# Editing a nanobody against a MoaD/ThiS family protein

The target is a MoaD/ThiS family protein from Burkholderia, possibly a single domain of it.

Target sequence: MAHLFFAASIQRHIETPEREIDARSVGEAFDTVFGEHPRLRGYILDDQGALRKHLSVFIDGQPIRDRQHLSDELGDASRVYVVQALTGG

The binder is a 121-residue nanobody that starts as: QVQLVESGGGLVQAGGSLRLSCAASGYLGGILAMGWFRQAPGKEREGVAAMYAANGEPLYADSVKGRFTISRDKGKNTVYLQMDSLKPEDTATYYCAALRITSSDSPVYHWGQGTQVTVSS

Modelled complex:
Amino acid sequence: MAHLFFAASIQRHIETPEREIDARSVGEAFDTVFGEHPRLRGYILDDQGALRKHLSVFIDGQPIRDRQHLSDELGDASRVYVVQALTGG
Amino acid sequence: QVQLVESGGGLVQAGGSLRLSCAASGYLGGILAMGWFRQAPGKEREGVAAMYAANGEPLYADSVKGRFTISRDKGKNTVYLQMDSLKPEDTATYYCAALRITSSDSPVYHWGQGTQVTVSS
Repeated sequence: MAHLFFAASIQRHIETPEREIDARSVGEAFDTVFGEHPRLRGYILDDQGALRKHLSVFIDGQPIRDRQHLSDELGDASRVYVVQALTGG
Repeated sequence: QVQLVESGGGLVQAGGSLRLSCAASGYLGGILAMGWFRQAPGKEREGVAAMYAANGEPLYADSVKGRFTISRDKGKNTVYLQMDSLKPEDTATYYCAALRITSSDSPVYHWGQGTQVTVSS
């Protein structure tokens, strides 16, 4: 089960889960969360399904590689951190 | 607690250069990235440049690519921002920032007090 964590600044603006998720990729994990928290999708993803530029995502201390399709793989006990982006553009 | 101390700001003419330094001290476990944000009066704070702790990969805002270079010390406790070809629109307070994961898996930004950069035309 992967573990999904959101920065406190994100939690102040929109309800976010604290949850273990059975998912094989970042995109699959987000899809599960969006099923439970529909408003979160527009906050996290743009109209093309890519990670919005104001966000960064890390898996076990490493930045994700695929912001466009969120195909980065998750293993058992992966820790996924969603935070405000490090750069504006 | 993490403490961040910026230095190197000042007044410079357009086209000039400045080098900012940020020294980190205190508890440094769980750092994912360090970098620089800036804020001009009446504007929102924006990320300028950052470096991932894990692999040293630099990131830049589009507005500074090719002009600014982020680097770090061998010990990884100090990051630098070399700012070349400065423009009046680069005028802002520049803040060092560190993104850290707490022992309770909470991502937190830590901020320095800021250093002023003023670019005159």

The site includes the target's strand residues Phe5, Phe58, Pro63, Arg79, Tyr81, Val83 and Gln84, and its tail from Ala85 to Gly89. Numbering is sequential along each chain and follows no antibody scheme.

All structures and binding outcomes here are computed predictions, with no assay behind them. Each mutant is compared with the parent sequence, the best design so far, and its edits carry forward only if it improves on that parent.

## 1. Ala33Asp

Problem: Is the predicted effect of Ala33Asp on affinity positive, negative, or null?

Solution: Strongly negative. In the parent sequence, Ala33 of CDR1 rests against target Leu86, whereas the mutant cannot be placed reliably on the target. Burying a charge beside that leucine is probably costly.

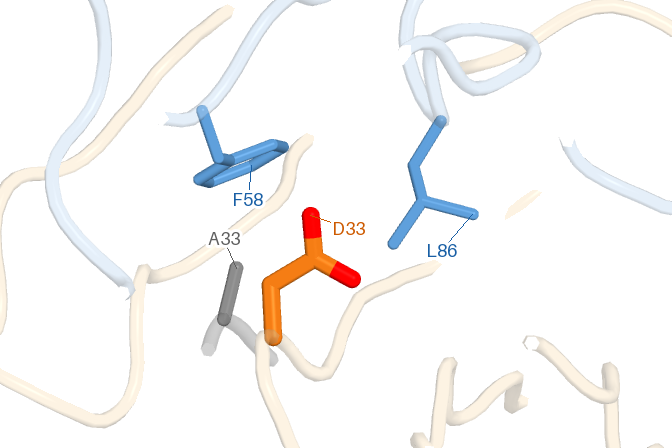
Ala33Asp is shown with target Phe58 and Leu86, with the old side chain gray, the new one orange and target residues blue. Only one of the repeated predictions is pictured each time, with dashes for its possible hydrogen bonds; the description keeps to bonds found in a majority of the models.

## 2. Ala54Gln + Tyr109Asn

Problem: True or false: Ala54Gln + Tyr109Asn changes predicted binding very little.

Solution: False; it deteriorates sharply. Gln54 in CDR2 gains a hydrogen bond to target Gln62. In CDR3, however, Asn109 loses tyrosine's hydrogen bonds to the target backbone at Gln84 and Ala85, and only grazes Leu86. Binder Ala33 and Tyr52 also lose Leu86, so the losses seem to outweigh the gain.

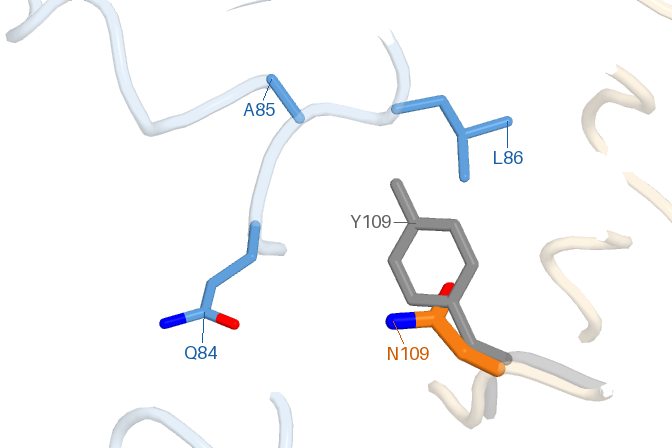
Tyr109Asn is shown with target Gln84, Ala85 and Leu86.

## 3. Tyr52Phe + Asp105Asn

Problem: Is Tyr52Phe + Asp105Asn harmful or helpful to modelled binding?

Solution: Harmful, apparently. Phe52 in CDR2 keeps tyrosine's contacts with target Phe58, Pro63 and Leu86. Neutral Asn105 in CDR3 still hydrogen-bonds to target Tyr81 but loses Arg79, salt bridge included. That is the likelier cause, though neither edit is isolated.

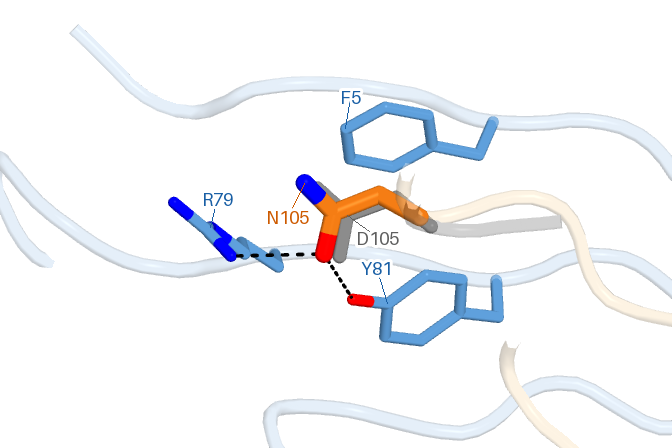
Asp105Asn is shown with target Phe5, Arg79 and Tyr81.

## 4. Ala33Leu + Tyr109Ile

Problem: Following Ala33Leu + Tyr109Ile, how does the binder compare with the parent sequence?

Solution: It is predicted to bind far worse. Both original residues touch target Leu86, and no dependable complex emerges without them. Leucine may crowd that spot, while isoleucine's side chain offers neither a ring nor a hydrogen bond.

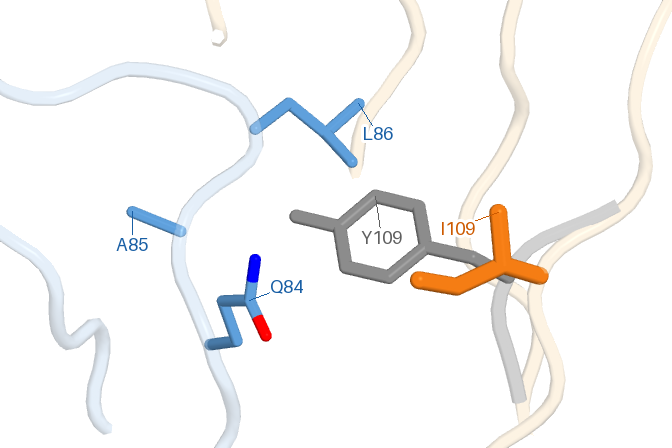
Tyr109Ile is shown with target Gln84, Ala85 and Leu86.

## 5. Ile31Val + Tyr52His

Problem: What is the computed binding outcome of Ile31Val + Tyr52His?

Solution: A reduction. Position 31 in CDR1 makes no consistent target contact before or after. His52 keeps target Phe58 and Pro63 but loses Leu86, suggesting that a smaller, more polar ring covers this hydrophobic patch less well.

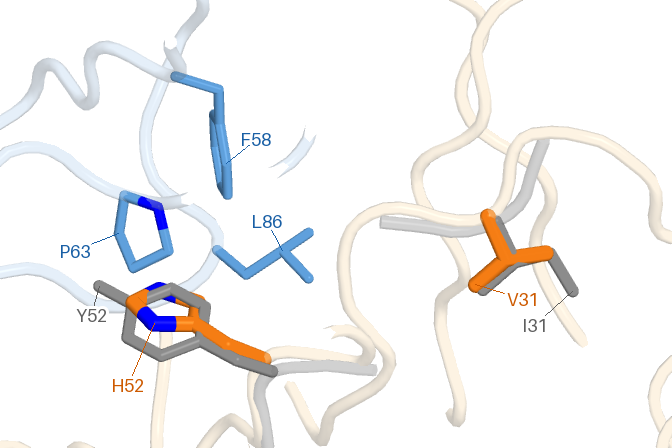
Ile31Val + Tyr52His is shown with target Phe58, Pro63 and Leu86.

## 6. Leu32Pro + Ile101Tyr

Problem: Is the expected effect of Leu32Pro + Ile101Tyr on affinity positive, negative, or null?

Solution: Negative, by a wide margin. Leu32 in CDR1 originally meets target Phe58 and Gly61, and Ile101 in CDR3 meets target Tyr81. The mutant's placement is uncertain. Proline could distort its loop, or tyrosine could be too bulky.

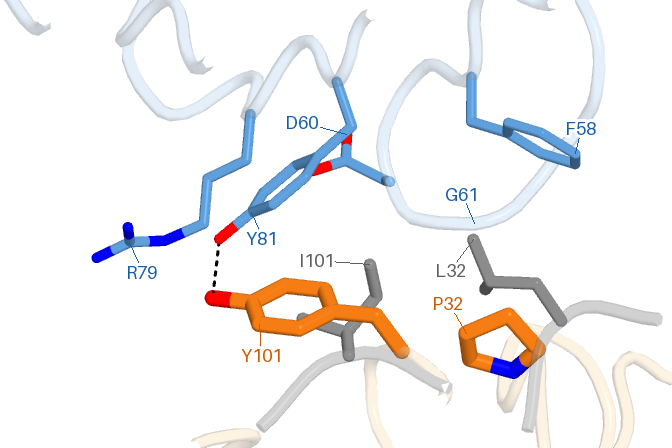
Leu32Pro + Ile101Tyr is shown with target Phe58, Gly61, Arg79 and Tyr81.

## 7. Asp105Gly

Problem: True or false: compared with the parent sequence, Asp105Gly changes modelled binding very little.

Solution: False; it deteriorates. Glycine gives up the salt bridge to target Arg79 and the hydrogen bond to Tyr81, and hardly reaches Phe5. This lone edit suggests that position 105 needs a side chain able to engage those strand residues.

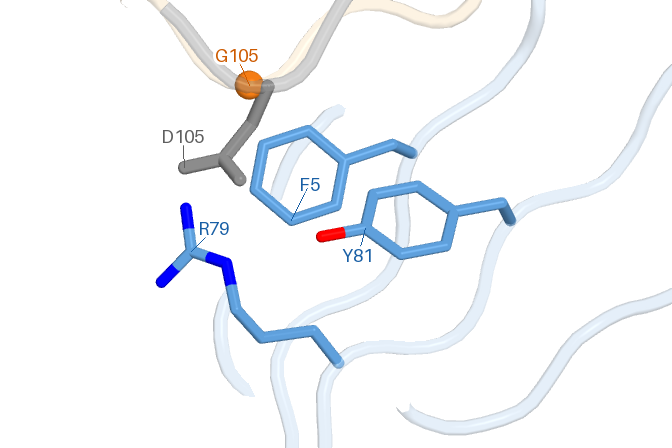
Asp105Gly is shown with target Phe5, Arg79 and Tyr81.

## 8. Ala54Pro + Tyr109Leu

Problem: Is Ala54Pro + Tyr109Leu harmful or helpful to predicted binding?

Solution: Very harmful, apparently. No trustworthy bound arrangement emerges. Leucine's side chain cannot reproduce Tyr109's hydrogen bonds to target Gln84 and Ala85, and proline may strain CDR2, so either edit could be responsible.

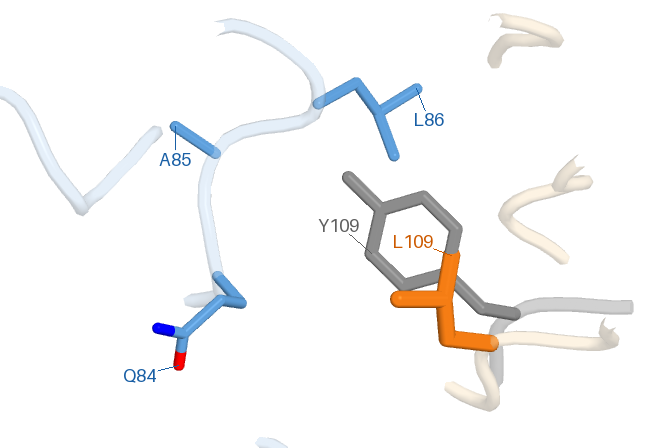
Tyr109Leu is shown with target Gln84, Ala85 and Leu86.

## 9. Ala54Tyr

Problem: Following Ala54Tyr, how does the binder compare with the parent sequence?

Solution: It is predicted to bind better. Alanine only brushes target Gly61 and Gln62, whereas tyrosine lies against Gln62 and Pro63. Aromatic rings often pack well on proline, and the added surface plausibly explains the gain. Ala54Tyr joins the parent sequence.

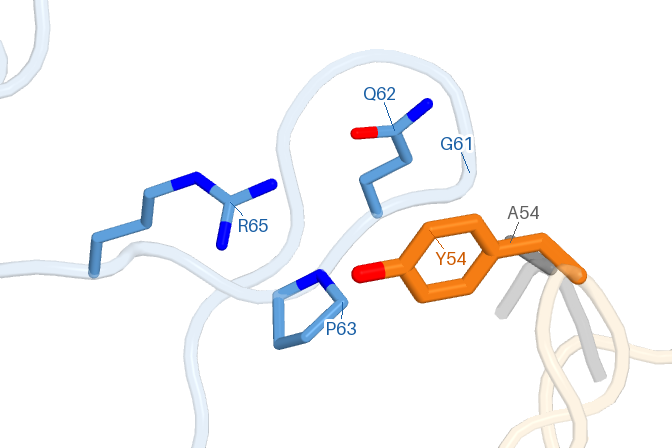
Ala54Tyr is shown with target Gly61, Gln62, Pro63 and Arg65.

## 10. Ala33Gln + Tyr52Ile

Problem: What is the predicted binding outcome of Ala33Gln + Tyr52Ile?

Solution: A large reduction. Both positions lose target Leu86, although Ile52 retains Phe58 and Pro63, and Gln33 skims Phe58. Binder Leu59 also loses Leu86, and Tyr54 loses Pro63, suggesting that the disturbance spreads to neighbours.

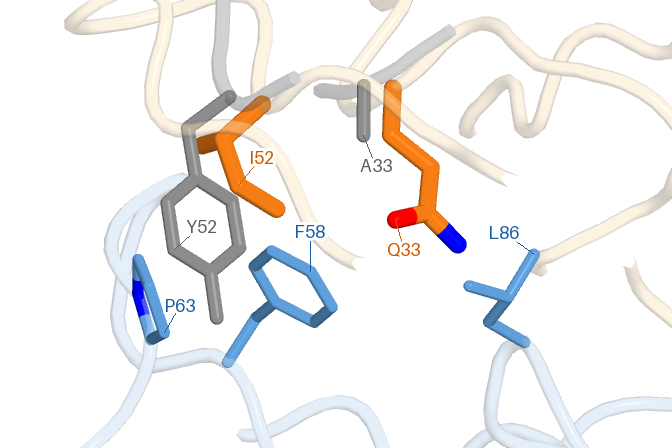
Ala33Gln + Tyr52Ile is shown with target Phe58, Pro63 and Leu86.

## 11. Pro107Val + Tyr109Met

Problem: Is the computed effect of Pro107Val + Tyr109Met on affinity positive, negative, or null?

Solution: Negative. Val107 in CDR3 keeps proline's contacts with target Ala7, Tyr81 and Val83 but loses Phe6. Met109 loses target Gln84 and scarcely meets Leu86. Binder Ala33 and Leu99 also part from target Leu86 and Val83, respectively. Replacing either rigid ring may loosen the fit.

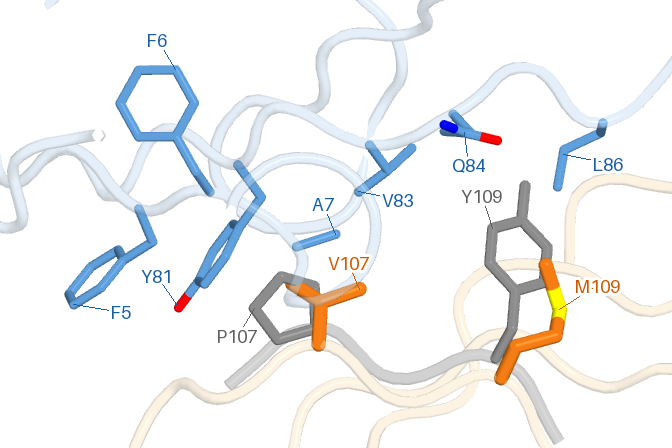
Pro107Val + Tyr109Met is shown with target Phe6, Ala7, Tyr81, Val83, Gln84 and Leu86.

## 12. Ala50Leu + Ile101Leu

Problem: True or false: Ala50Leu + Ile101Leu changes expected binding very little.

Solution: False; it deteriorates greatly. Ala50 in CDR2 originally touches target Leu86, and Ile101 touches target Tyr81, but the mutant has no convincing docked position. Crowding at 50 seems a likelier cause than the conservative swap at 101, though neither is tested alone.

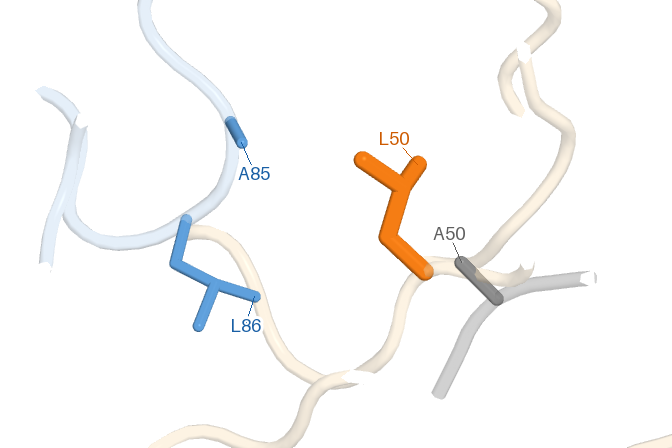
Ala50Leu is shown with target Ala85 and Leu86.

## 13. Leu59Tyr + Asp105Gly

Problem: Is Leu59Tyr + Asp105Gly harmful or helpful to computed binding?

Solution: Severely harmful, apparently. The complex cannot be modelled with confidence. Asp105Gly alone does less damage in mutant 7, albeit on an earlier parent, hinting that tyrosine fits poorly where Leu59 of CDR2 meets target Leu86.

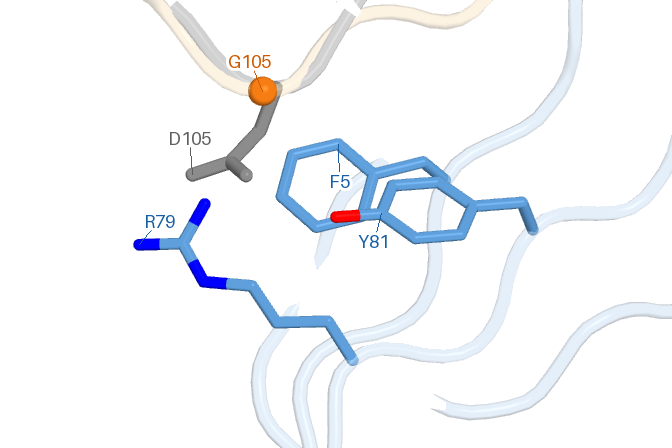
Asp105Gly is shown with target Phe5, Arg79 and Tyr81.

## 14. Tyr52Arg

Problem: Following Tyr52Arg, how does the binder compare with the parent sequence?

Solution: It is expected to bind far worse. Tyrosine spans target Phe58, Pro63 and Leu86, while the arginine mutant finds no reliable fit. A flexible, charged side chain probably suits this nonpolar surface poorly.

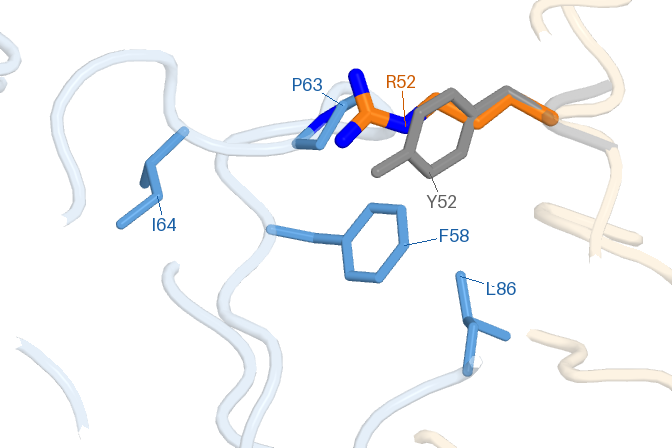
Tyr52Arg is overlaid on the parent's pose beside target Phe58, Pro63, Ile64 and Leu86.

## 15. Tyr52Asp + Tyr54Asp

Problem: What is the modelled binding outcome of Tyr52Asp + Tyr54Asp?

Solution: A steep reduction. Two rings that contact target Pro63 become short carboxylates, and the binder's position becomes unclear. Lost packing and the cost of stripping water from charges are both plausible causes.

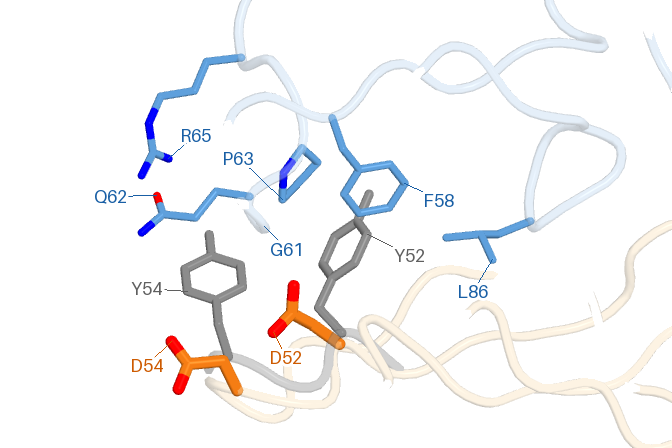
Tyr52Asp + Tyr54Asp is overlaid on the parent's pose beside target Phe58, Gln62, Pro63 and Leu86.

## 16. Asp105Tyr + Tyr109Phe

Problem: Is the predicted effect of Asp105Tyr + Tyr109Phe on affinity positive, negative, or null?

Solution: Positive. Tyr105 gives up the salt bridge and the hydrogen bond to target Tyr81, but still packs against Phe5 and Arg79 and hydrogen-bonds to the latter. Phe109 loses the hydrogen bond to target Gln84, yet stays against Gln84 and Leu86 and adds Val83. Binder Ala61 also gains target Gly88.

Neither edit can take sole credit, but the charge at 105 and the hydroxyl at 109 appear dispensable in this combination. Both edits carry forward.

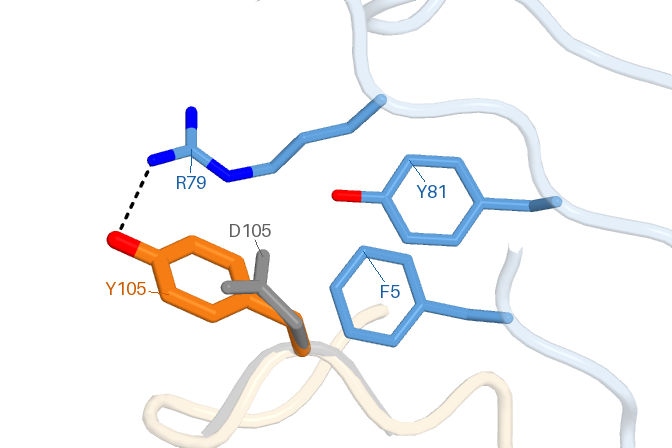
Asp105Tyr is shown with target Phe5, Arg79 and Tyr81.

## 17. Pro107Glu

Problem: True or false: Pro107Glu changes predicted binding very little.

Solution: False; it deteriorates badly. Proline nestles among target Phe5, Phe6, Ala7, Tyr81 and Val83, whereas the mutant yields no credible complex. Glutamate probably brings charge into a hydrophobic hollow and may also make CDR3 more flexible.

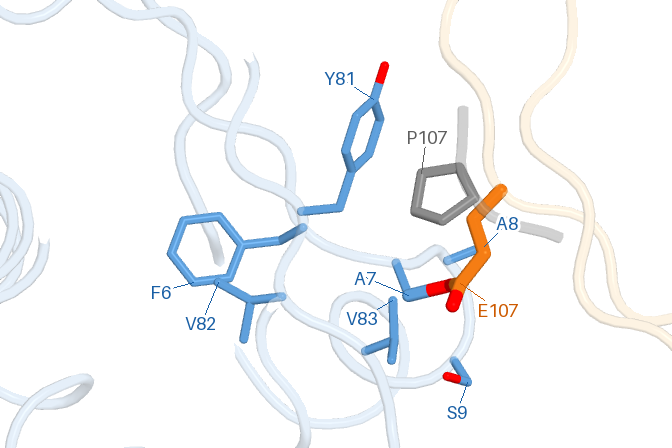
Pro107Glu is shown with target Phe6, Ala7, Tyr81 and Val83.

## What this target wants

The best design is mutant 16, which carries Ala54Tyr + Asp105Tyr + Tyr109Phe. It has a confidently modelled interface and is predicted to bind far better than the start.

Final sequence: QVQLVESGGGLVQAGGSLRLSCAASGYLGGILAMGWFRQAPGKEREGVAAMYAYNGEPLYADSVKGRFTISRDKGKNTVYLQMDSLKPEDTATYYCAALRITSSYSPVFHWGQGTQVTVSS

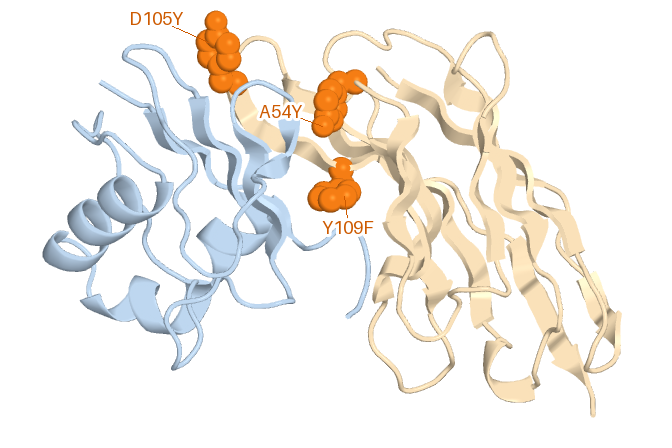
The final complex shows the target in pale blue and the binder in pale orange, with side chains changed from the start as orange spheres.

The predictions favor a hydrophobic pocket around target Leu86, built from the binder's small Ala33 and Ala50 and its larger Phe37, Tyr52, Leu59 and Phe109. Further along the tail, the binder's framework Gly47 forms a backbone hydrogen bond with target Gly88.

Against the target's strands, they favor tyrosine at binder position 54 beside Pro63, a side chain at 105 that reaches Arg79, and proline at 107. Binder Leu32, Leu99 and Ile101 add nonpolar packing, though none is edited alone.

They disfavor aspartate at 33, arginine at 52 and glutamate at 107, all charges on nonpolar surfaces, as well as glycine at 105. Paired edits argue more tentatively against enlarging 33, 50 or 59, placing proline at 32 or 54, and giving up the six-membered aromatic rings at 52 and 109.